The target is a small ubiquitin-related modifier from Onchocercidae.

Target sequence: MADQSQASCKTTGNNNTATGPAPASSSEYIKLRVVGQDSNEVHFRVKFGTSMGKLKKSYADRMGVDVGSLRFLFDGRRINDEDTPKTLEIEEDDIIEVSEFHVDSKAQLFL

Starting nanobody, numbered sequentially rather than by an antibody scheme: QVQLVESGGGLVQPGGSLRLSCAASGSSLIHHTVGWYRQAPGEQRESVASMNAGGSTEYADSVKGRFTISRDNAKNTVALQMNSLKPEDTAVYYCHAYRITRKSYSFYWGQGTQVTVSS

The two are predicted to dock like this:
């Protein structure tokens, strides 16, 4: 006698929906502290998968400067646009350094 | 706890040179980014030159090729050699040092030294 009750149960992947911790990169936020050379500090909440280029642009827009005039460093390393908090291994409350070189800011940044 | 004291400012003719010096006391600057900022009357303070702890330098476009930042870790000093000075370089020049780590930061400013470029 063929017992089909077990066969129908295994075709779904419904078996284990409560698995170990899901990757947090797309649904978990961390707070980053962006600190300028004059000690001003701006806080961002970003997901682990967020492009750092988006953070750079958001910071530049908030400060009224061109993003190309800014350099962002984490732990001594230049942050590239394609980096993410995950690839940089950034943790909660970690500090990102930003510097403002190569800009005549008043004349060029006034819209 | 760190104190920065600038010296070497003064009056100079266009095309002349000055060397600014900044002496630090209270702690070593060996792990700090050091730099020079300037502020002309009615303007915002702007970065002129900086050097990180690894010796990498950056300069404002307006001074590139004319100014050179250096440091002497044994004497705990920072210098700015300013050549081919222009009236536009007239400002109060500030020594600046900072250290930013993953979890903390410290920032220090000097009181400034006046540089006046005038014929």

All structures and binding outcomes here are predictions from modelled interfaces, not measurements.

## Trial 1: S50G and I100R

The binder's Ser50, in CDR2, has no steady target contact, while its Ile100, in CDR3, packs against the target's Val35 and Glu97. Replacing both gives a large predicted loss, so the starting design stays. The model cannot place the variant reliably. A long, charged arginine may suit the nonpolar Val35 poorly, but the glycine could also contribute.

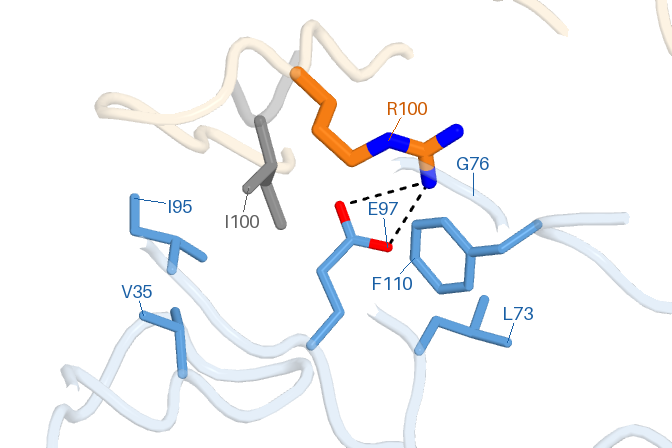
I100R near the target's Val35, Ile95 and Glu97, with the old side chain gray, the new one orange and target residues blue. These views use one predicted model apiece and draw its polar contacts as dashes; some don't hold up in repeat predictions, and the text doesn't count them.

## Trial 2: K103I and S104K

In CDR3, Lys103 forms salt bridges with the target's Glu91 and Asp94 and hydrogen bonds with its Arg33 and Glu92. The binder's Ser104 only grazes target Ile95. Predicted affinity decreases sharply, and the pair is dropped. No dependable pose emerges, which suggests that a lysine one position along cannot take over at this acidic patch.

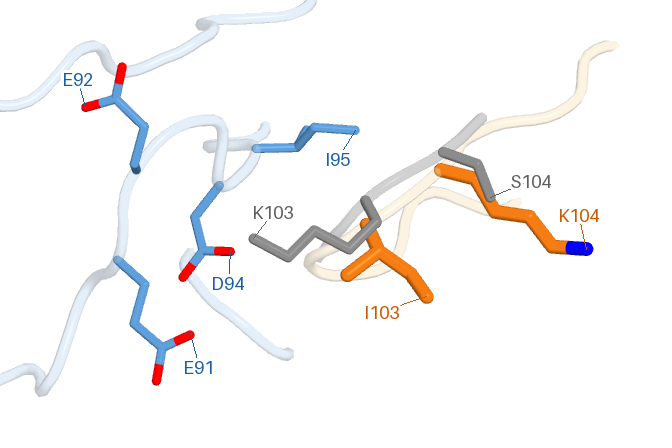
K103I and S104K beside the target's Glu91, Glu92, Asp94 and Ile95.

## Trial 3: N52D, Y98G and R99Q

Of these binder residues, Asn52 in CDR2 and Arg99 in CDR3 make no lasting contact, while Tyr98 packs against and hydrogen bonds to the target's Gln37. The modelled interface improves, making this the best design so far.

None of the new residues steadily touches the target. Elsewhere, binder Arg45 gains a salt bridge to target Asp38, binder Glu58 packs against target Arg71, and binder Tyr105 hydrogen bonds to the backbone of target Ser39. The effect seems indirect, and no single replacement can take the credit.

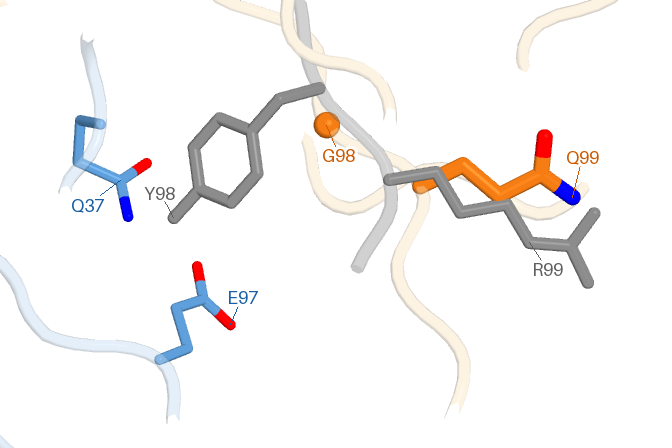
Y98G and R99Q with the target's Gln37 and Glu97.

## Trial 4: K103M

The binder's Lys103 now pairs with target Asp94, hydrogen bonds to the backbone of target Glu92, and uses its own backbone to bond with target Arg33. With methionine here, the design is much less likely to bind, by the model, and lysine stays.

Met103 merely brushes the target's Arg33 and Ile95, and binder Arg102 loses its packing against target Asp75. Methionine has similar reach but no charged amino group, so that group is probably what matters.

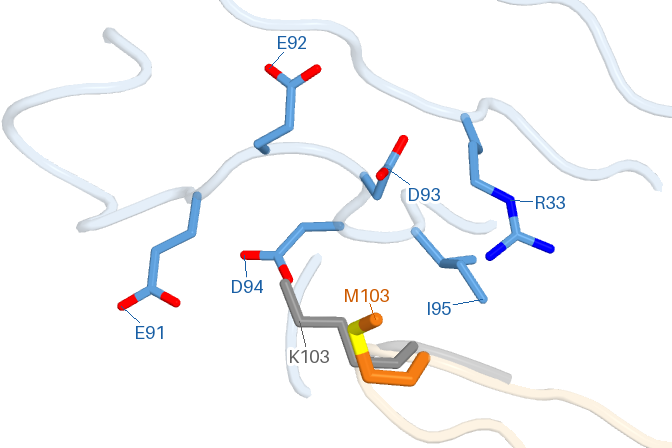
K103M among the target's Arg33, Glu91, Glu92 and Asp94.

## Trial 5: F107S

Phe107, in CDR3, lies against the target's Val35, Gln37 and Ser39. Serine brings a large predicted loss and is not kept. The variant has no trustworthy pose, plausibly because a small polar side chain cannot cover the surface that the ring does.

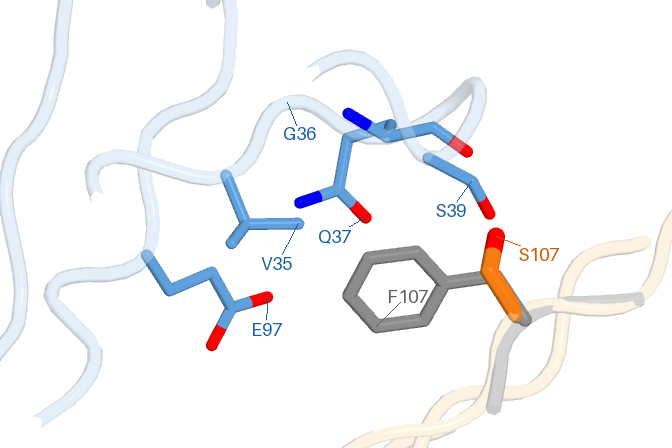
F107S, with the variant laid onto the earlier pose, near the target's Val35, Gln37 and Ser39.

## Trial 6: E58R

Glu58, in CDR2, forms salt bridges with the target's Arg71 and Arg78 and packs against its Arg71 and Phe101. Reversing the charge increases predicted affinity, and Arg58 is carried forward.

The pose shifts, and Arg58 packs and forms a salt bridge with target Glu100. The binder's Thr33 and His96 gain packing on target Gln37, and its Ile100 on target Val35, although its framework residues Tyr37, Arg45 and Ser47 lose contacts. With both charges available on this part of the target, switching partners apparently allows a better overall fit.

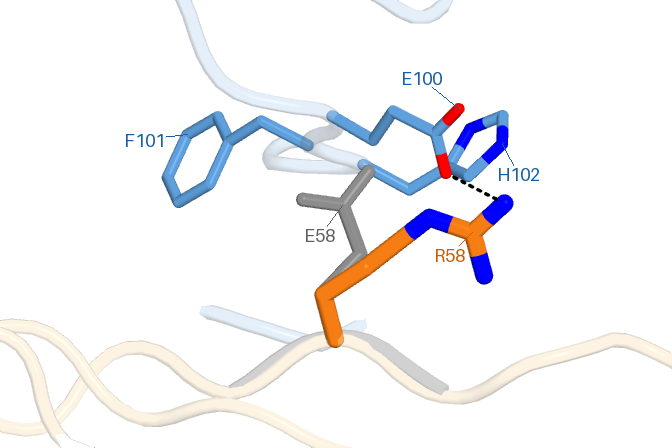
E58R, with the old binder laid onto the new pose, beside the target's Glu100, Phe101 and His102.

## Trial 7: Y105L and F107R

In CDR3, Tyr105 rests on target Val35 and hydrogen bonds to target Glu41, while Phe107 covers the target's Val35, Gln37 and Ser39. The modelled interface deteriorates badly, and neither replacement stays. No reliable pose is found. Losing the Phe107 ring is a likely cause given trial 5, though the leucine's share is unknown.

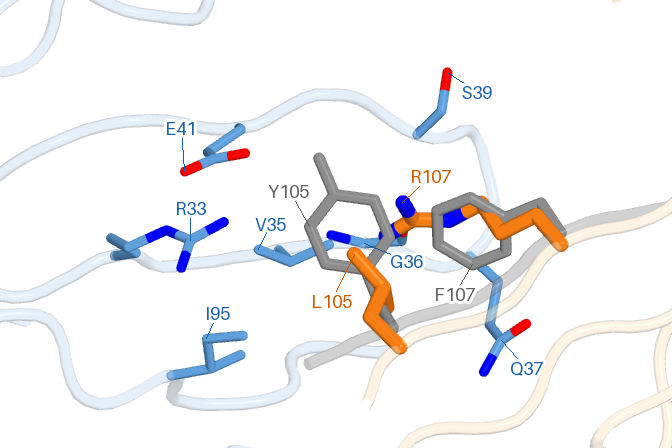
Y105L and F107R, with the variant laid onto the earlier pose, near the target's Val35, Gln37, Ser39 and Glu41.

## Trial 8: V34A and S56D

Neither Val34 in CDR1 nor Ser56 in CDR2 holds a steady contact with the target. The result is a predicted gain, and both replacements join the best design so far.

The binder's Ala34 still makes no steady contact, but its Asp56 forms a salt bridge with target Arg71, a former partner of binder Glu58. Supplying an acid there is the likelier explanation, although this trial cannot separate the two changes.

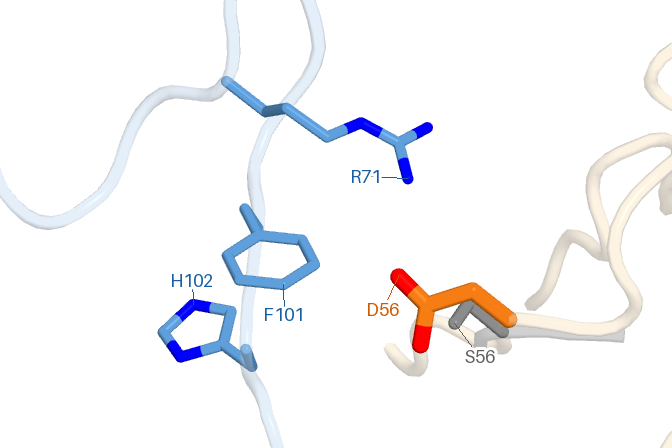
S56D with the target's Arg71, Phe101 and His102.

## Trial 9: I100V

The binder's Ile100 now packs against the target's Val35, Gln37 and Glu97. Predicted affinity decreases with valine, so isoleucine stays.

Of those target residues, Val100 reaches only Glu97. The pose shifts, the binder's Asp52 and Asp56 lose their salt bridges to target Arg71, and binder Arg58 ends up near that like charge. Removing one methylene group seems enough to unsettle CDR2 as well.

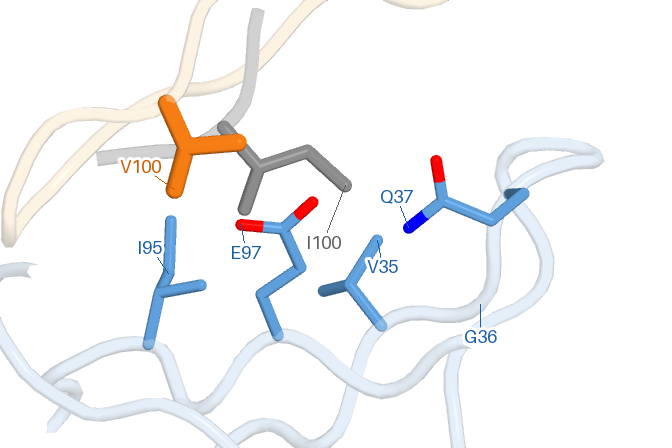
I100V near the target's Val35, Gln37 and Glu97.

## Trial 10: I100N and F107L

The binder's Ile100 and Phe107 both touch the target's Val35 and Gln37, with Ile100 also reaching target Glu97 and Phe107 target Ser39. This variant is far less likely to bind, by the model, and is discarded. It lacks a convincing pose. Either the polar amide or the missing ring could spoil the shared packing.

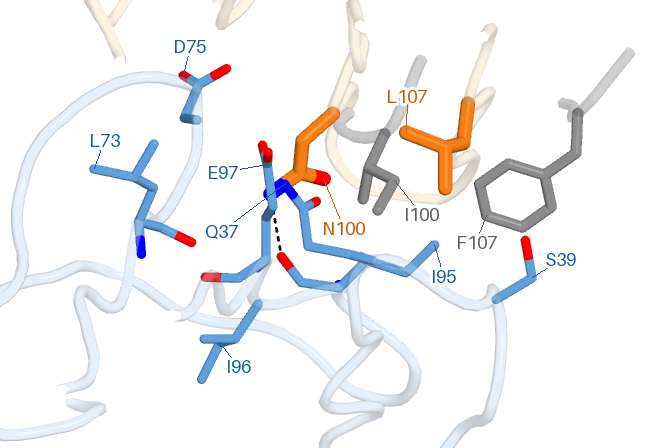
I100N and F107L with the target's Gln37, Ser39, Ile95 and Glu97.

## Trial 11: I100L

Leucine keeps the size of the binder's Ile100, which sits on the target's Val35, Gln37 and Glu97, but moves its branch point. The predicted loss is large, and the replacement is dropped.

Leu100 packs against the target's Ile95 and Glu97, leaving Val35 and Gln37. Binder Lys103 regains hydrogen bonds, but the salt bridges from binder Asp56 to target Arg71 and binder Arg58 to target Glu100 disappear. Shape appears to matter here beyond hydrophobicity.

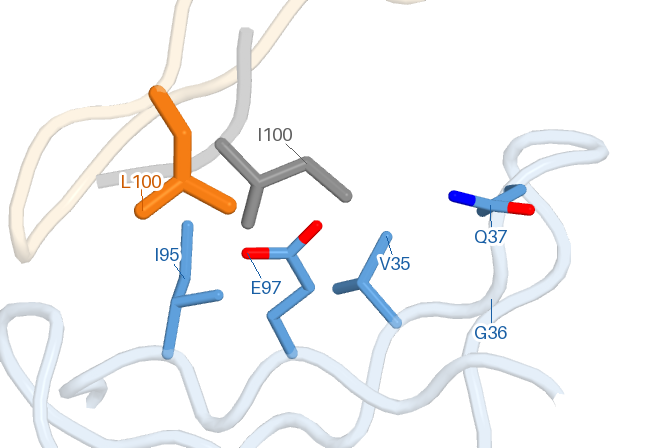
I100L among the target's Val35, Gln37, Ile95 and Glu97.

## Trial 12: T101I

Thr101, in CDR3, makes only glancing contact with target Ile95. With isoleucine, predicted affinity falls steeply, so threonine remains. The model finds no reliable pose, and the contacts do not explain why. An effect on loop shape is one possibility.

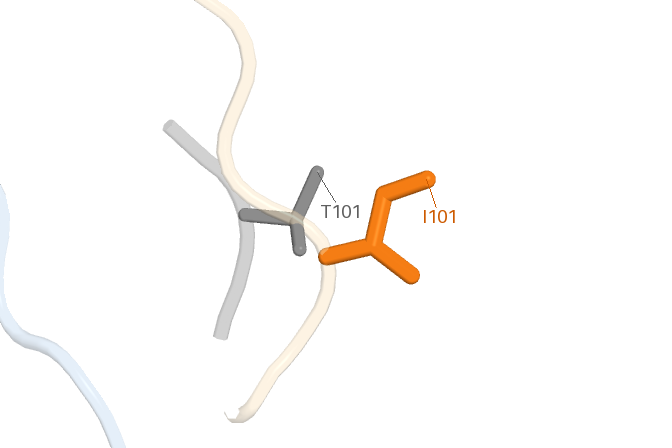
T101I, with no target residue close enough to be drawn.

## Trial 13: D56S and K103L

The binder's Asp56 pairs with target Arg71, and its Lys103 with the target's Glu91 and Asp94. Neutralizing both makes the modelled interface deteriorate severely, and the variant is set aside. It has no dependable pose. Trial 4 suggests that losing the lysine could be enough, though the aspartate may add to the loss.

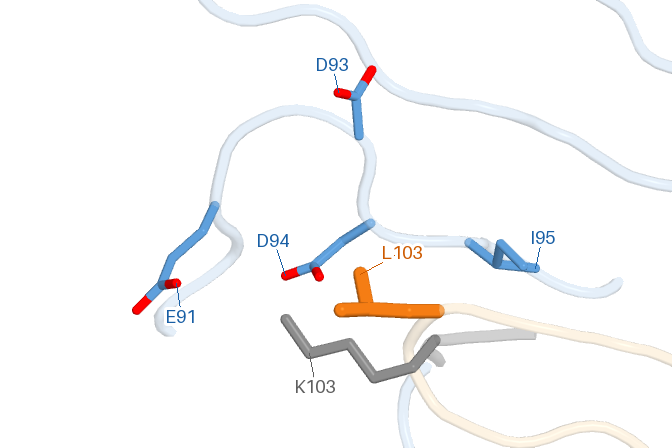
K103L beside the target's Glu91, Asp93, Asp94 and Ile95.

## Trial 14: I100N

This time asparagine alone replaces the binder's Ile100, which contacts the target's Val35, Gln37 and Glu97. A large predicted loss follows, and isoleucine is retained. The model cannot settle on a pose, probably because a polar amide substitutes poorly for hydrocarbon packing. This replacement could account for trial 10 without F107L.

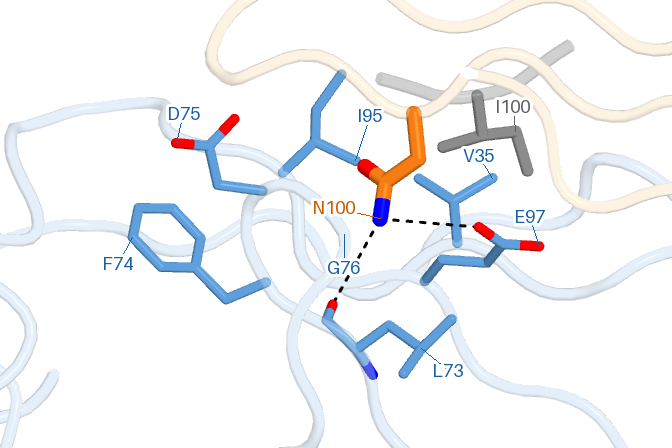
I100N near the target's Val35, Ile95 and Glu97.

## Trial 15: Y105A

The binder's Tyr105 packs against the target's Val35 and Ile95 and hydrogen bonds to its Glu41. Trimming it to alanine increases predicted affinity, giving a new best design so far.

Ala105 only skims the target's Val35 and Ile95, but the binder's Thr33, Asp52 and Arg58 all gain packing against target Phe101. Removing the ring may let the nanobody settle toward that residue. The tyrosine's contacts are dispensable here, which points further toward F107R in trial 7.

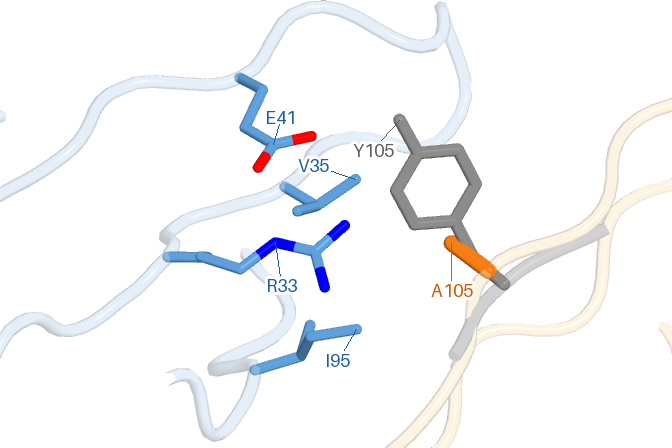
Y105A with the target's Arg33, Val35, Glu41 and Ile95.

## Trial 16: I100F

An aromatic ring replaces the binder's Ile100 against the target's Val35, Gln37 and Glu97. By the model, binding becomes much less likely, and the replacement is not kept.

Phe100 touches the same residues, but the pose shifts. Despite some new contacts, the binder's Thr33 and Asp52 leave target Phe101, and its Arg58 loses the salt bridge to target Glu100. The extra bulk probably displaces the rest of the binder.

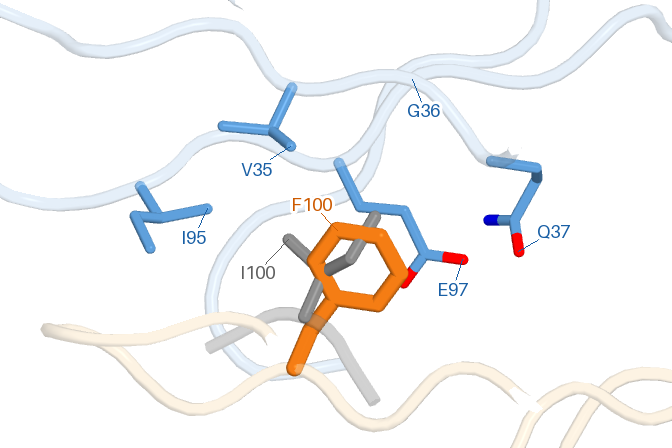
I100F, with the old binder laid onto the new pose, near the target's Val35, Gln37 and Glu97.

## Trial 17: M51F, G98W and R102N

The binder's Met51 (CDR2) and Gly98 (CDR3) lightly touch the target's Phe101 and Gln37, respectively. Its Arg102 packs against the target's Phe74 and Asp75, forms salt bridges with Asp75 and Asp94, and hydrogen bonds to the backbones of Glu89 and Ile95. Predicted affinity decreases greatly, and all three replacements are dropped.

In the shifted pose, binder Phe51 has no steady contact and binder Trp98 packs against target Gln37. Binder Asn102 keeps only the target's Phe74 and the backbone bond with Ile95. The lost salt bridges are a plausible cause, but the added rings may also interfere.

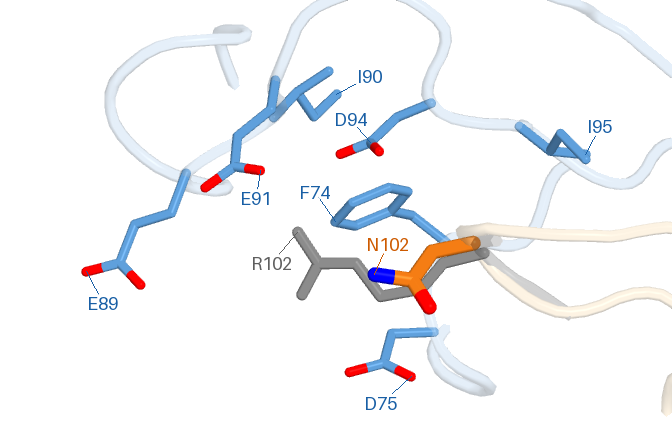
R102N among the target's Phe74, Asp75, Glu89, Asp94 and Ile95.

## Trial 18: T33V

Thr33, in CDR1, packs against the target's Gln37 and Phe101. Valine swaps its hydroxyl for a methyl group. The modelled interface deteriorates, so threonine stays.

Val33 keeps target Gln37 but loses target Phe101, and the binder's Asp52 and Asp56 no longer pair with target Arg71. Since the side chains have similar shapes, the hydroxyl may help position this region.

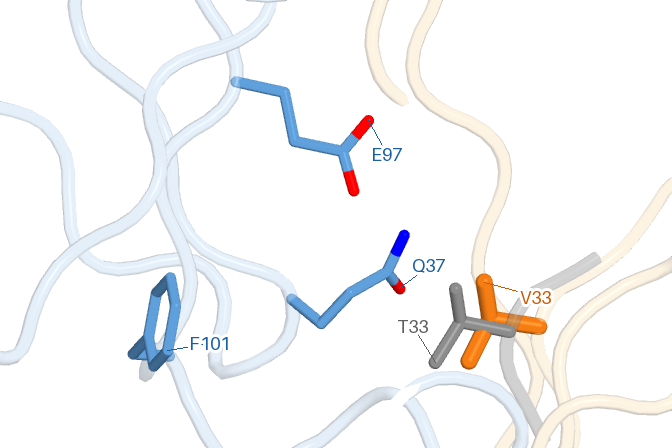
T33V with the target's Gln37, Glu97 and Phe101.

## Trial 19: D56S

The binder's Asp56, which forms a salt bridge with target Arg71, returns to serine. The outcome is a predicted loss, and aspartate is retained.

Ser56 hardly reaches target Arg71, and the binder's Thr33, Asp52 and Arg58 all lose their packing on target Phe101. The salt bridge seems to steady neighbouring contacts, supporting a role for S56D in trial 8.

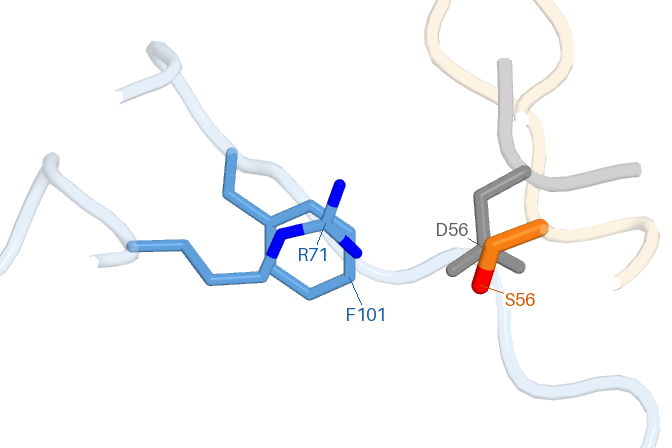
D56S beside the target's Arg71 and Phe101.

## The resulting design

The best design overall comes from trial 15 and carries V34A, N52D, S56D, E58R, Y98G, R99Q and Y105A. Its modelled interface is confident, and its predicted affinity is far above that of the start.

Final sequence: QVQLVESGGGLVQPGGSLRLSCAASGSSLIHHTAGWYRQAPGEQRESVASMDAGGDTRYADSVKGRFTISRDNAKNTVALQMNSLKPEDTAVYYCHAGQITRKSASFYWGQGTQVTVSS

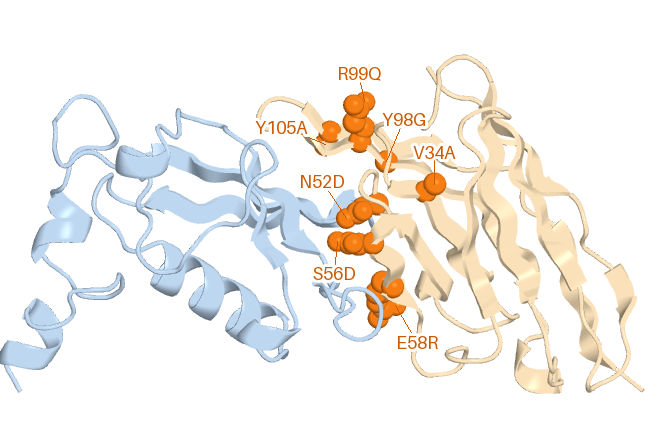
The final complex, with the target pale blue, the binder pale orange and side chains that differ from the start as orange spheres.

## What this target wants from a binder

The predictions favor closely fitted nonpolar packing around the target's Val35 and Gln37. Binder position 100 prefers isoleucine over every smaller, larger, polar or differently branched alternative tried. Phenylalanine at binder position 107 covers the same area, with binder His96 also packing on target Gln37 and bonding to its backbone.

The target's acidic Asp75, Glu91 and Asp94 favor long, positive side chains at binder positions 102 and 103, with the evidence clearest for Lys103. Target Arg71 is met by binder Asp52 and Asp56, and target Glu100 by binder Arg58. The binder's Thr33, Asp52 and Arg58 also gather around target Phe101.

The model disfavors neutralizing binder position 56 or 103, putting serine at 107, or exchanging the threonines at 33 and 101 for valine and isoleucine, respectively. Extra bulk is not automatically useful either: binder position 105 is predicted to do better as alanine than as tyrosine, despite touching less of the target.